A nanobody against a fungal EF-hand protein

The target is an EF-hand domain-containing protein from the fungal family Physalacriaceae, possibly a single domain of it. The binder is a 114-residue nanobody, numbered sequentially along its chain rather than by an antibody scheme.

Target sequence: MPARLLDEEGDITPEFEAALRVMFAKYASPSSNTLSRAQIQQYFLDTNGVPSPDSEIDEIMEFMDIDEDTGNLTFGGFMQIYQLQTENDEAETWKDLEKHGYNRDLQQN

Starting nanobody: QVQLVESGGGLVQVGGSLRLSCVVSGSIPPIYKIGWYRQAPGKRREMVADILLILFKKYAGSVKGRFTISRDNAKKTSYLQMNNVKPEDTGVYYCRLEQGGEYWGQGTQVTVSS

Co-folded model of the target and the binder:
């Protein structure tokens, strides 16, 4: 059975959160545990194969949870992106997970 | 009150391009989903594309690679760029806003001629 990404309330499941934390940590600055604009762009380039337009990054910074001191994306903000994407189109989230080495059981091969 | 106005429909030749616009007016929250649907004669209304924020886009399989949805948040406008159109793209195209309920525009006719 494939792993659940969202529970009945629409919240990120513990298994999905654990996967997202690994993915986030690959890009986050160790000292702040946040993603800068450049790191978000590198994440999207690696995940989607193309860079995201500046307007999309601007939107992330406007609407998702950011660290007020650095202006960088928090892990909470990263989870917000995936909650919205998964509610909108779960298949796109599974493509992202597969790109980062996760199978349908949310296990890394 | 929320209103949606589509524009840009018309006659287009097979293989051609057309750009549809949907302007949202009224008081709406900053995060909302907007979509494009179409209804061909004798068929049910079907989803073509939708967009949540600028970032999250979704397409029907029949239009992937040919149609592009986008939006300009400052203008409260969504665009549907239709490229390489086919006869089966003929229909009335509706803009839909999803926020606590459903809002629909009046539709704009797209006719693909051979």
């Amino acid at each position: 059975m494939p792993a659940r990404l969202l529970d009945e309330e629409g919240d990120i499941t513990p298994e999905f959160e654990a996967a997202l934390r690994v993915m986030f940590a690959k890009y986050a600055s160790p000292s702040s545990n946040t993603l800068s604009r450049a790191q978000i762009q590198q994440y999207f380039l690696d995940t989607n194969g193309v860079p995201s337009p500046d307007s999309e990054i601007d939107e992330i910074m406007e609407f998702m949870d950011i660290d007020e001191d650095t202006g960088n994306l928090t892990f909470g903000g990263f989870m917000q992106i995936y909650q919205l994407q998964t509610e909108n189109d779960e298949a796109e989230t599974w493509k992202d997970l597969e790109k980062h080495g996760y199978n349908r059981d949310l296990q890394q091969n | 009150q929320v209103q949606l106005v589509e524009s840009g429909g018309g006659l287009v030749q097979v293989g051609g391009s057309l750009r549809l616009s949907c302007v949202v007016s009224g008081s709406i929250p900053p995060i909302y989903k907007i979509g494009w649907y179409r209804q061909a004669p004798g068929k049910r209304r079907e989803m073509v594309a939708d967009i949540l924020l600028i970032l999250f886009k979704k397409y029907a399989g029949s239009v992937k690679g040919r149609f592009t949805i986008s939006r300009d948040n400052a203008k409260k406008t969504s665009y549907l760029q239709m490229n390489n159109v086919k006869p089966e793209d003929t229909g009335v195209y509706y803009c839909r806003l999803e926020q606590g309920g459903e809002y629909w525009g009046q539709g704009t006719q797209v006719t693909v001629s051979s």

The site is largely helical, combining hydrophobic target residues (I60, F63, I81, L84) with acidic and polar ones (E56, E59, Q85, N88, D89). The nanobody meets it mainly through CDR2, with help from CDR1. All structures are computed, and each change in binding reflects how a structure prediction model scores the variant's interface, not a measurement. Mutations are always in the nanobody, and each variant is compared with the reference, the best design up to that point.

1. P30W+L53R is predicted to bind far more weakly. In the reference, both CDR1 P30 and CDR2 L53 lie against target F63, and L53 also touches target E59. The variant has no reliable placement. Arginine could in principle pair with the glutamate, but adding charge and a bulky indole beside F63 may disrupt a close hydrophobic fit.

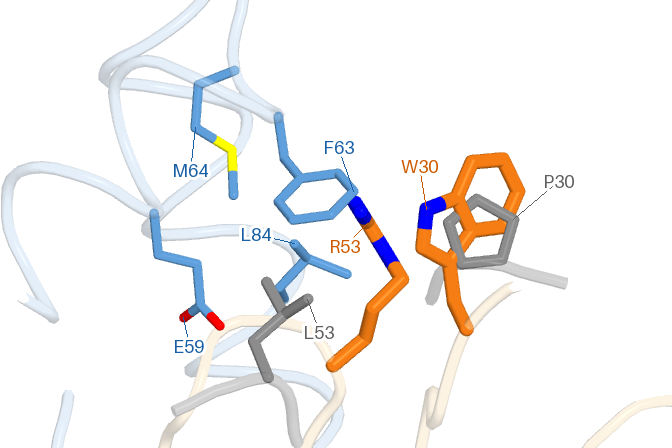
L53R and P30W near target E59, F63, M64 and L84, with old side chains gray, new ones orange and target residues blue. Dashes in these pictures mark polar contacts in a single prediction; the text counts only contacts that most of the models share.

2. With I31G+D50E+I54G+L55R, predicted affinity decreases sharply, and the model settles on no binding mode. The glycines remove side chains that rested on target F63 and E59, while arginine replaces a leucine lying against target E56 and I60. D50 only grazed target N88. Lost hydrophobic surface is a plausible cause, though no single mutation can be blamed.

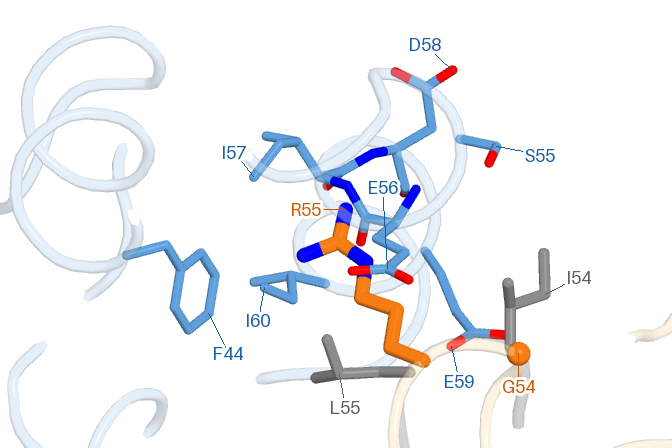
L55R and I54G beside target F44 and S55 through I60.

3. I31K+D50T+L53I+K58G is far inferior by the score. Both I31 and L53 had covered target F63; one becomes charged and the other branches closer to the backbone. Glycine also removes the lysine that lay against target D89. No dependable complex emerges, so damage around F63 remains an inference.

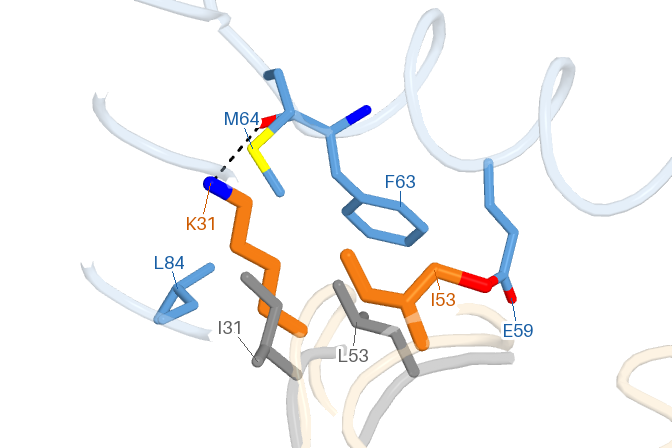
L53I and I31K with target E59, F63, M64 and L84.

4. By the model, K33T+L53V+I54R+L55T is much less likely to bind, and its placement is uncertain. K33 had hydrogen-bonded to target N88, a reach that threonine probably lacks. The hydrophobic run at 53–55, which covered target E56, E59, I60 and F63, becomes shorter at both ends and charged in the middle.

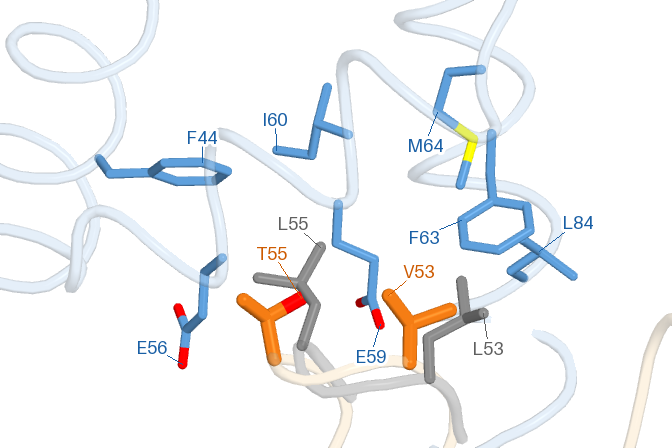
L55T and L53V among target F44, E56, E59, I60, F63, M64 and L84.

5. L52Y+L55R is a much poorer predicted binder, with no trustworthy pose. L52 sat against target L84 and N88, where tyrosine may be too large. Arginine at 55 again fails to pay off despite the nearby acids, perhaps because this side chain must also cover target I60.

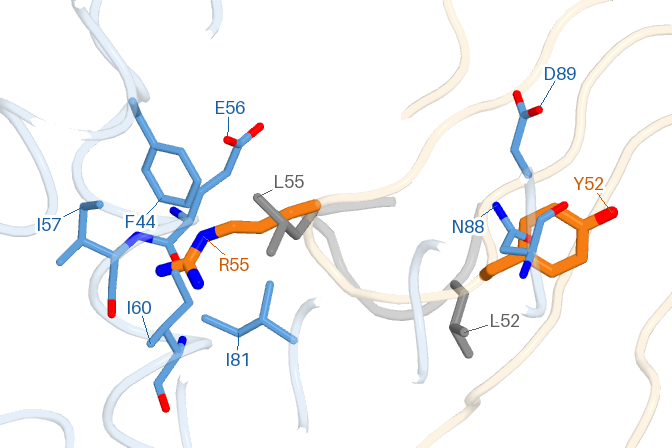
L55R and L52Y with target F44, E56, I57, I60, I81, N88 and D89.

6. For P30D+I31L+K33P+G100D, predicted affinity falls steeply and no clear pose remains. Three mutations alter CDR1, where P30 and I31 touched target F63 and K33 bonded to target N88. Aspartate is a poor partner for a phenyl ring, and proline cannot donate a hydrogen bond. G100, in CDR3, had no consistent contact to lose.

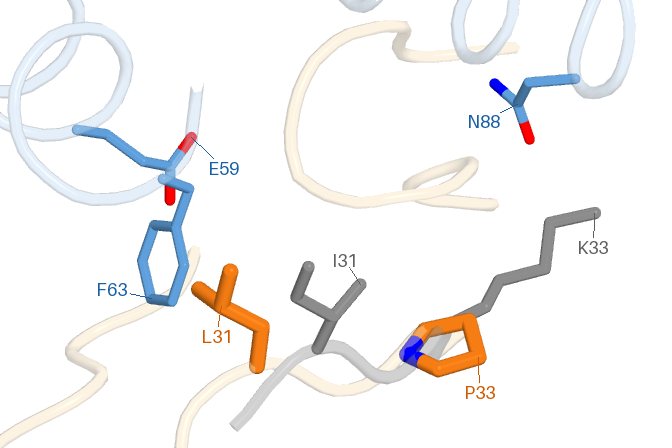
I31L and K33P near target E59, F63 and N88.

7. L52V+I54L is predicted to bind more tightly and becomes the reference. The smaller V52 keeps its contact with target N88 but gives up L84. L54 preserves the packing and backbone hydrogen bond to target E59 and additionally reaches target S55. Both positions stay aliphatic, suggesting a refinement of shape, although their contributions are not separated.

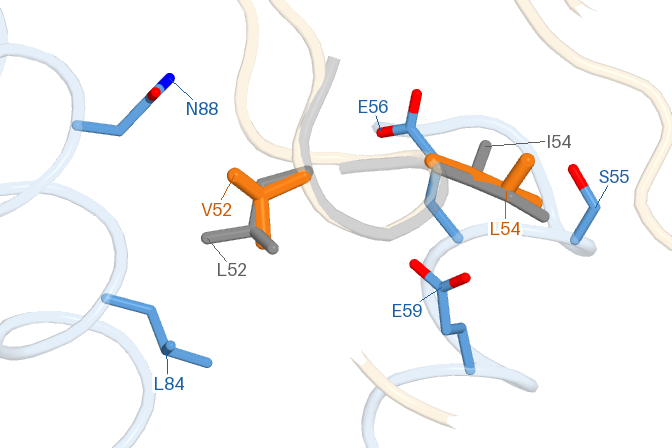
I54L and L52V with target S55, E56, E59, L84 and N88.

8. L53Y+L54Y is far less likely to bind, by the model, which cannot place it reliably. The two leucines had lain along target S55, E59 and F63. Two rigid phenol rings may be too bulky to let the loop approach closely enough for its backbone bond to E59.

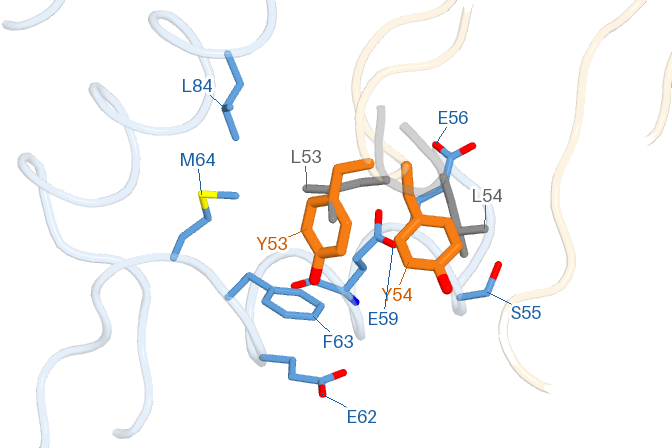
L54Y and L53Y beside target S55, E56, E59, E62, F63, M64 and L84.

9. L54H+K58G scores as greatly inferior and yields no convincing complex. Histidine puts a polar ring where leucine fitted against target S55 and E59, and glycine removes the side chain touching target D89. Position 54 may prefer aliphatic carbon even against polar neighbors, but the two effects are confounded.

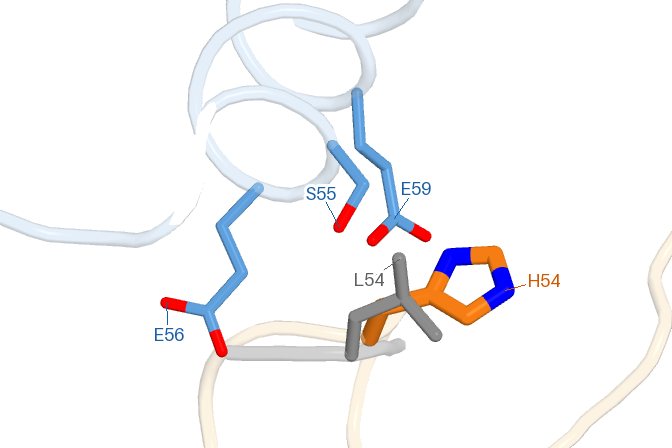
L54H next to target S55, E56 and E59.

10. With I28L+L55M, predicted affinity increases, and both mutations are carried forward. Residue 28 has no persistent target contact before or after. M55 retains the contacts with target E56 and I60, adds F44, and shows a backbone hydrogen bond to E59. Its flexible, unbranched chain may fit this hydrophobic spot better, though an indirect effect of I28L is not excluded.

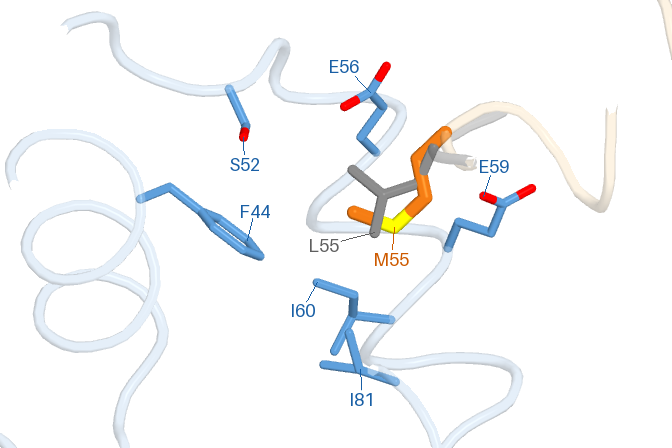
L55M among target F44, S52, E56, E59, I60 and I81.

11. P30A+V52L is a poorer predicted binder. A30 still touches target F63, while L52 trades target N88 for L84, and nanobody F56 picks up packing against N88. These exchanges do not clearly explain the decline; the loss of proline's rigidity or a less comfortable fit at 52 could contribute.

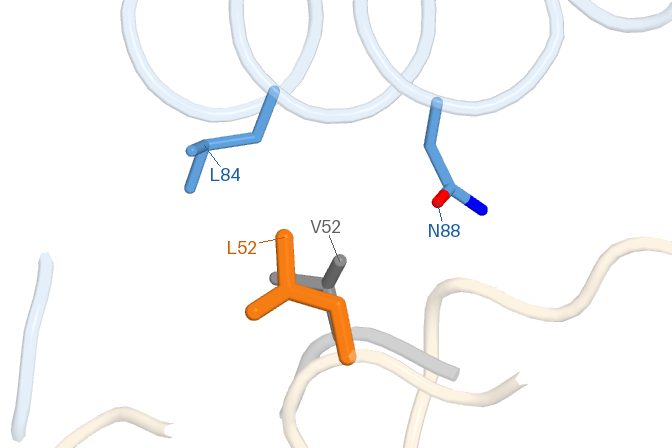
V52L with target L84 and N88.

12. D50S+F56N is predicted to bind much more weakly, with no well-defined pose. D50 made only a glancing contact with target N88, whereas F56 covered target I81, L84 and Q85 and bonded to N88 through its backbone. A small polar amide on that largely hydrophobic patch is the likelier problem.

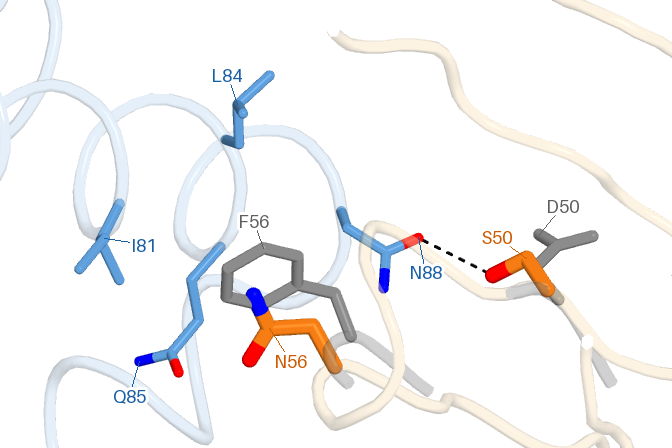
F56N and D50S near target I81, L84, Q85 and N88.

13. P30R+K33R+L54I+M55L is far inferior by the score, although it keeps a pose. R30 still lies on target F63 and hydrogen-bonds to the backbone of target E62, R33 bonds to target N88, and nanobody K64 no longer sits near the like-charged target K95. However, I54 loses target S55 and L55 loses target F44. The new polar contacts apparently cannot offset poorer packing or other costs of the arginines.

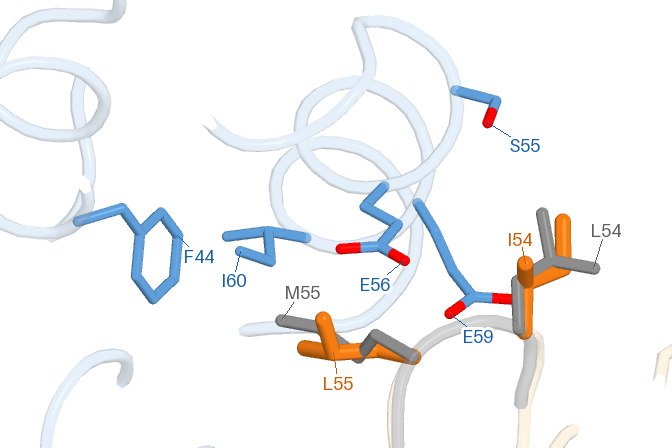
M55L and L54I with target F44, S55, E56, E59 and I60.

14. For I31M+D50T+L53N+K57F, predicted affinity drops heavily, and the model finds no dependable arrangement. D50 only brushed target N88, and K57 only brushed N88 and D89. I31 and L53 were in firmer contact, both with target F63, so altering them, especially to a polar asparagine, is the more probable cause.

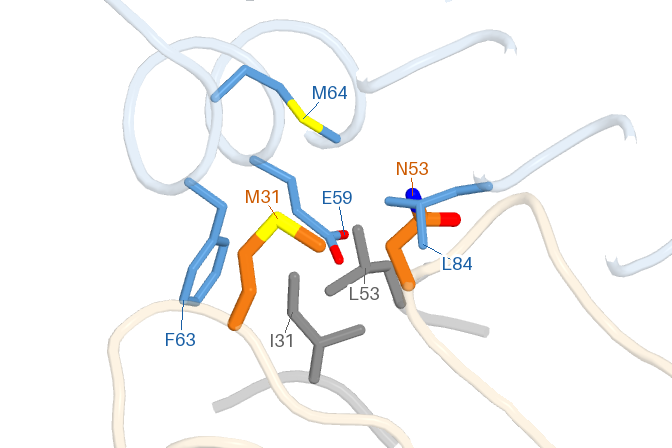
L53N and I31M near target E59, F63, M64 and L84.

15. D50S+F56L+K58G+G100D is superior by the score and becomes the reference. S50 hydrogen-bonds to target N88. L56 gives up target I81 but keeps L84, Q85 and the backbone bond to N88. G58 scarcely contacts the target, yet neighboring nanobody Y59 gains a backbone hydrogen bond to target D89, and the proximity of nanobody K64 to target K95 disappears. D100 makes no lasting contact. Smaller side chains may let the loop settle closer. D50S, K58G and G100D each appeared in earlier losing variants, so a losing combination does not condemn all its parts.

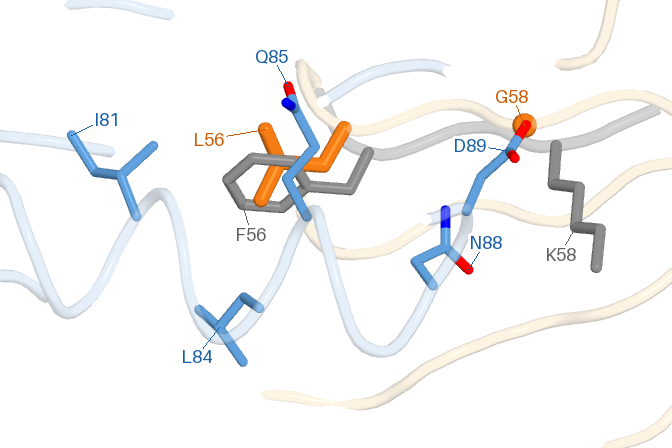
F56L and K58G with target I81, L84, Q85, N88 and D89.

16. S50D+M55I+L56F+G58S is a far poorer predicted binder. D50 keeps a hydrogen bond to target N88, F56 regains target I81, and S58 touches and bonds to target D89. Against this, I55 loses target F44 and nanobody Y59 loses its backbone bond to D89. Those losses may outweigh the gains, but the contacts do not fully account for so large a decline.

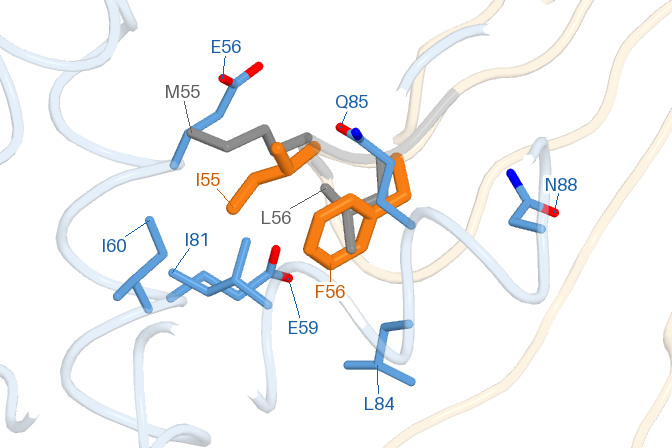
L56F and M55I among target E56, E59, I60, I81, L84, Q85 and N88.

17. M55L+G58K is less likely to bind, by the model. Here L55 does reach target F44, as well as E56 and I60, and has a backbone bond to E59, so that contact is not unique to methionine. K58 lies against target N88 and D89, but the bond from nanobody Y59 to D89 is lost, along with a salt bridge between nanobody K64 and target E92. A side chain at 58 may hinder these neighboring interactions.

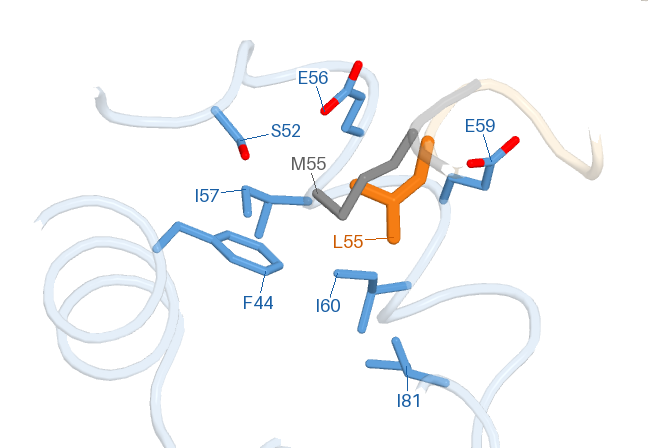
M55L with target F44, S52, E56, I57, E59, I60 and I81.

18. K33L+S50Y+L53F+L56P is predicted to bind far more weakly and has no reliable pose. K33, S50 and the backbone of L56 all hydrogen-bonded to target N88; leucine lacks the amine, tyrosine displaces the hydroxyl, and proline constrains the backbone. Phenylalanine also adds bulk against target E59 and F63. Any of these could unseat the nanobody.

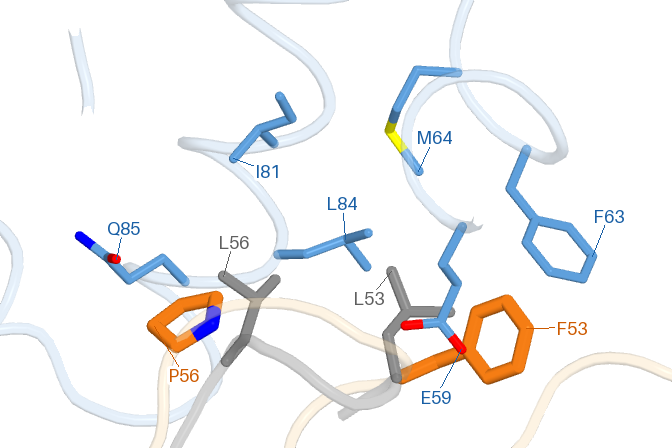
L56P and L53F near target E59, F63, M64, I81, L84 and Q85.

The best design is variant 15, which differs from the start by I28L+D50S+L52V+I54L+L55M+F56L+K58G+G100D. Its predicted affinity is much higher than that of the starting nanobody, though the modelled interface is only moderately confident.

Final nanobody: QVQLVESGGGLVQVGGSLRLSCVVSGSLPPIYKIGWYRQAPGKRREMVASIVLLMLKGYAGSVKGRFTISRDNAKKTSYLQMNNVKPEDTGVYYCRLEQDGEYWGQGTQVTVSS

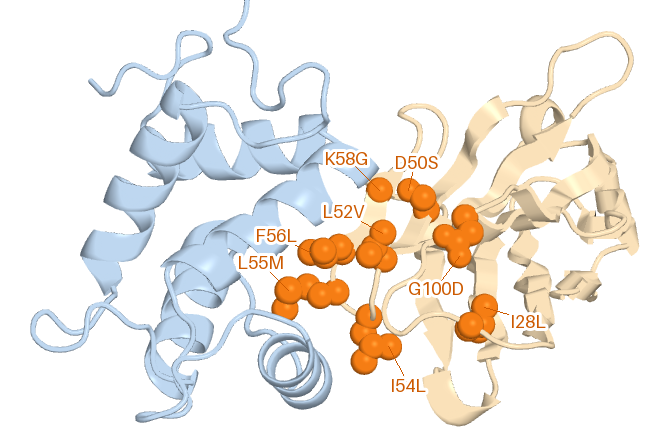
The whole final complex, with the target pale blue, the nanobody pale orange and side chains that differ from the start as orange spheres.

For this target, the predictions favor an aliphatic CDR2 core: valine at 52 against target N88, leucine at 53 against E59 and F63, leucine at 54 against S55 and E59, methionine at 55 against F44, E56 and I60, and leucine at 56 against L84 and Q85. Nanobody P30 and I31 complete the cover of target F63. Every variant altering I31 or L53 loses its pose, although neither is changed alone.

Around this core, the predictions favor well-placed polar anchors. Nanobody K33, S50 and the backbone of L56 bond to target N88, while framework N73 and the backbone of L54 bond to target E59. Glycine at 58 accompanies the backbone bond from nanobody Y59 to target D89, and framework K64 pairs with target E92. The predictions disfavor combinations that put charged or polar side chains at 53–56, aromatic rings at 52–54, or proline at 33 or 56. Although the site is acidic, the model rewards close hydrophobic fit over added positive charge.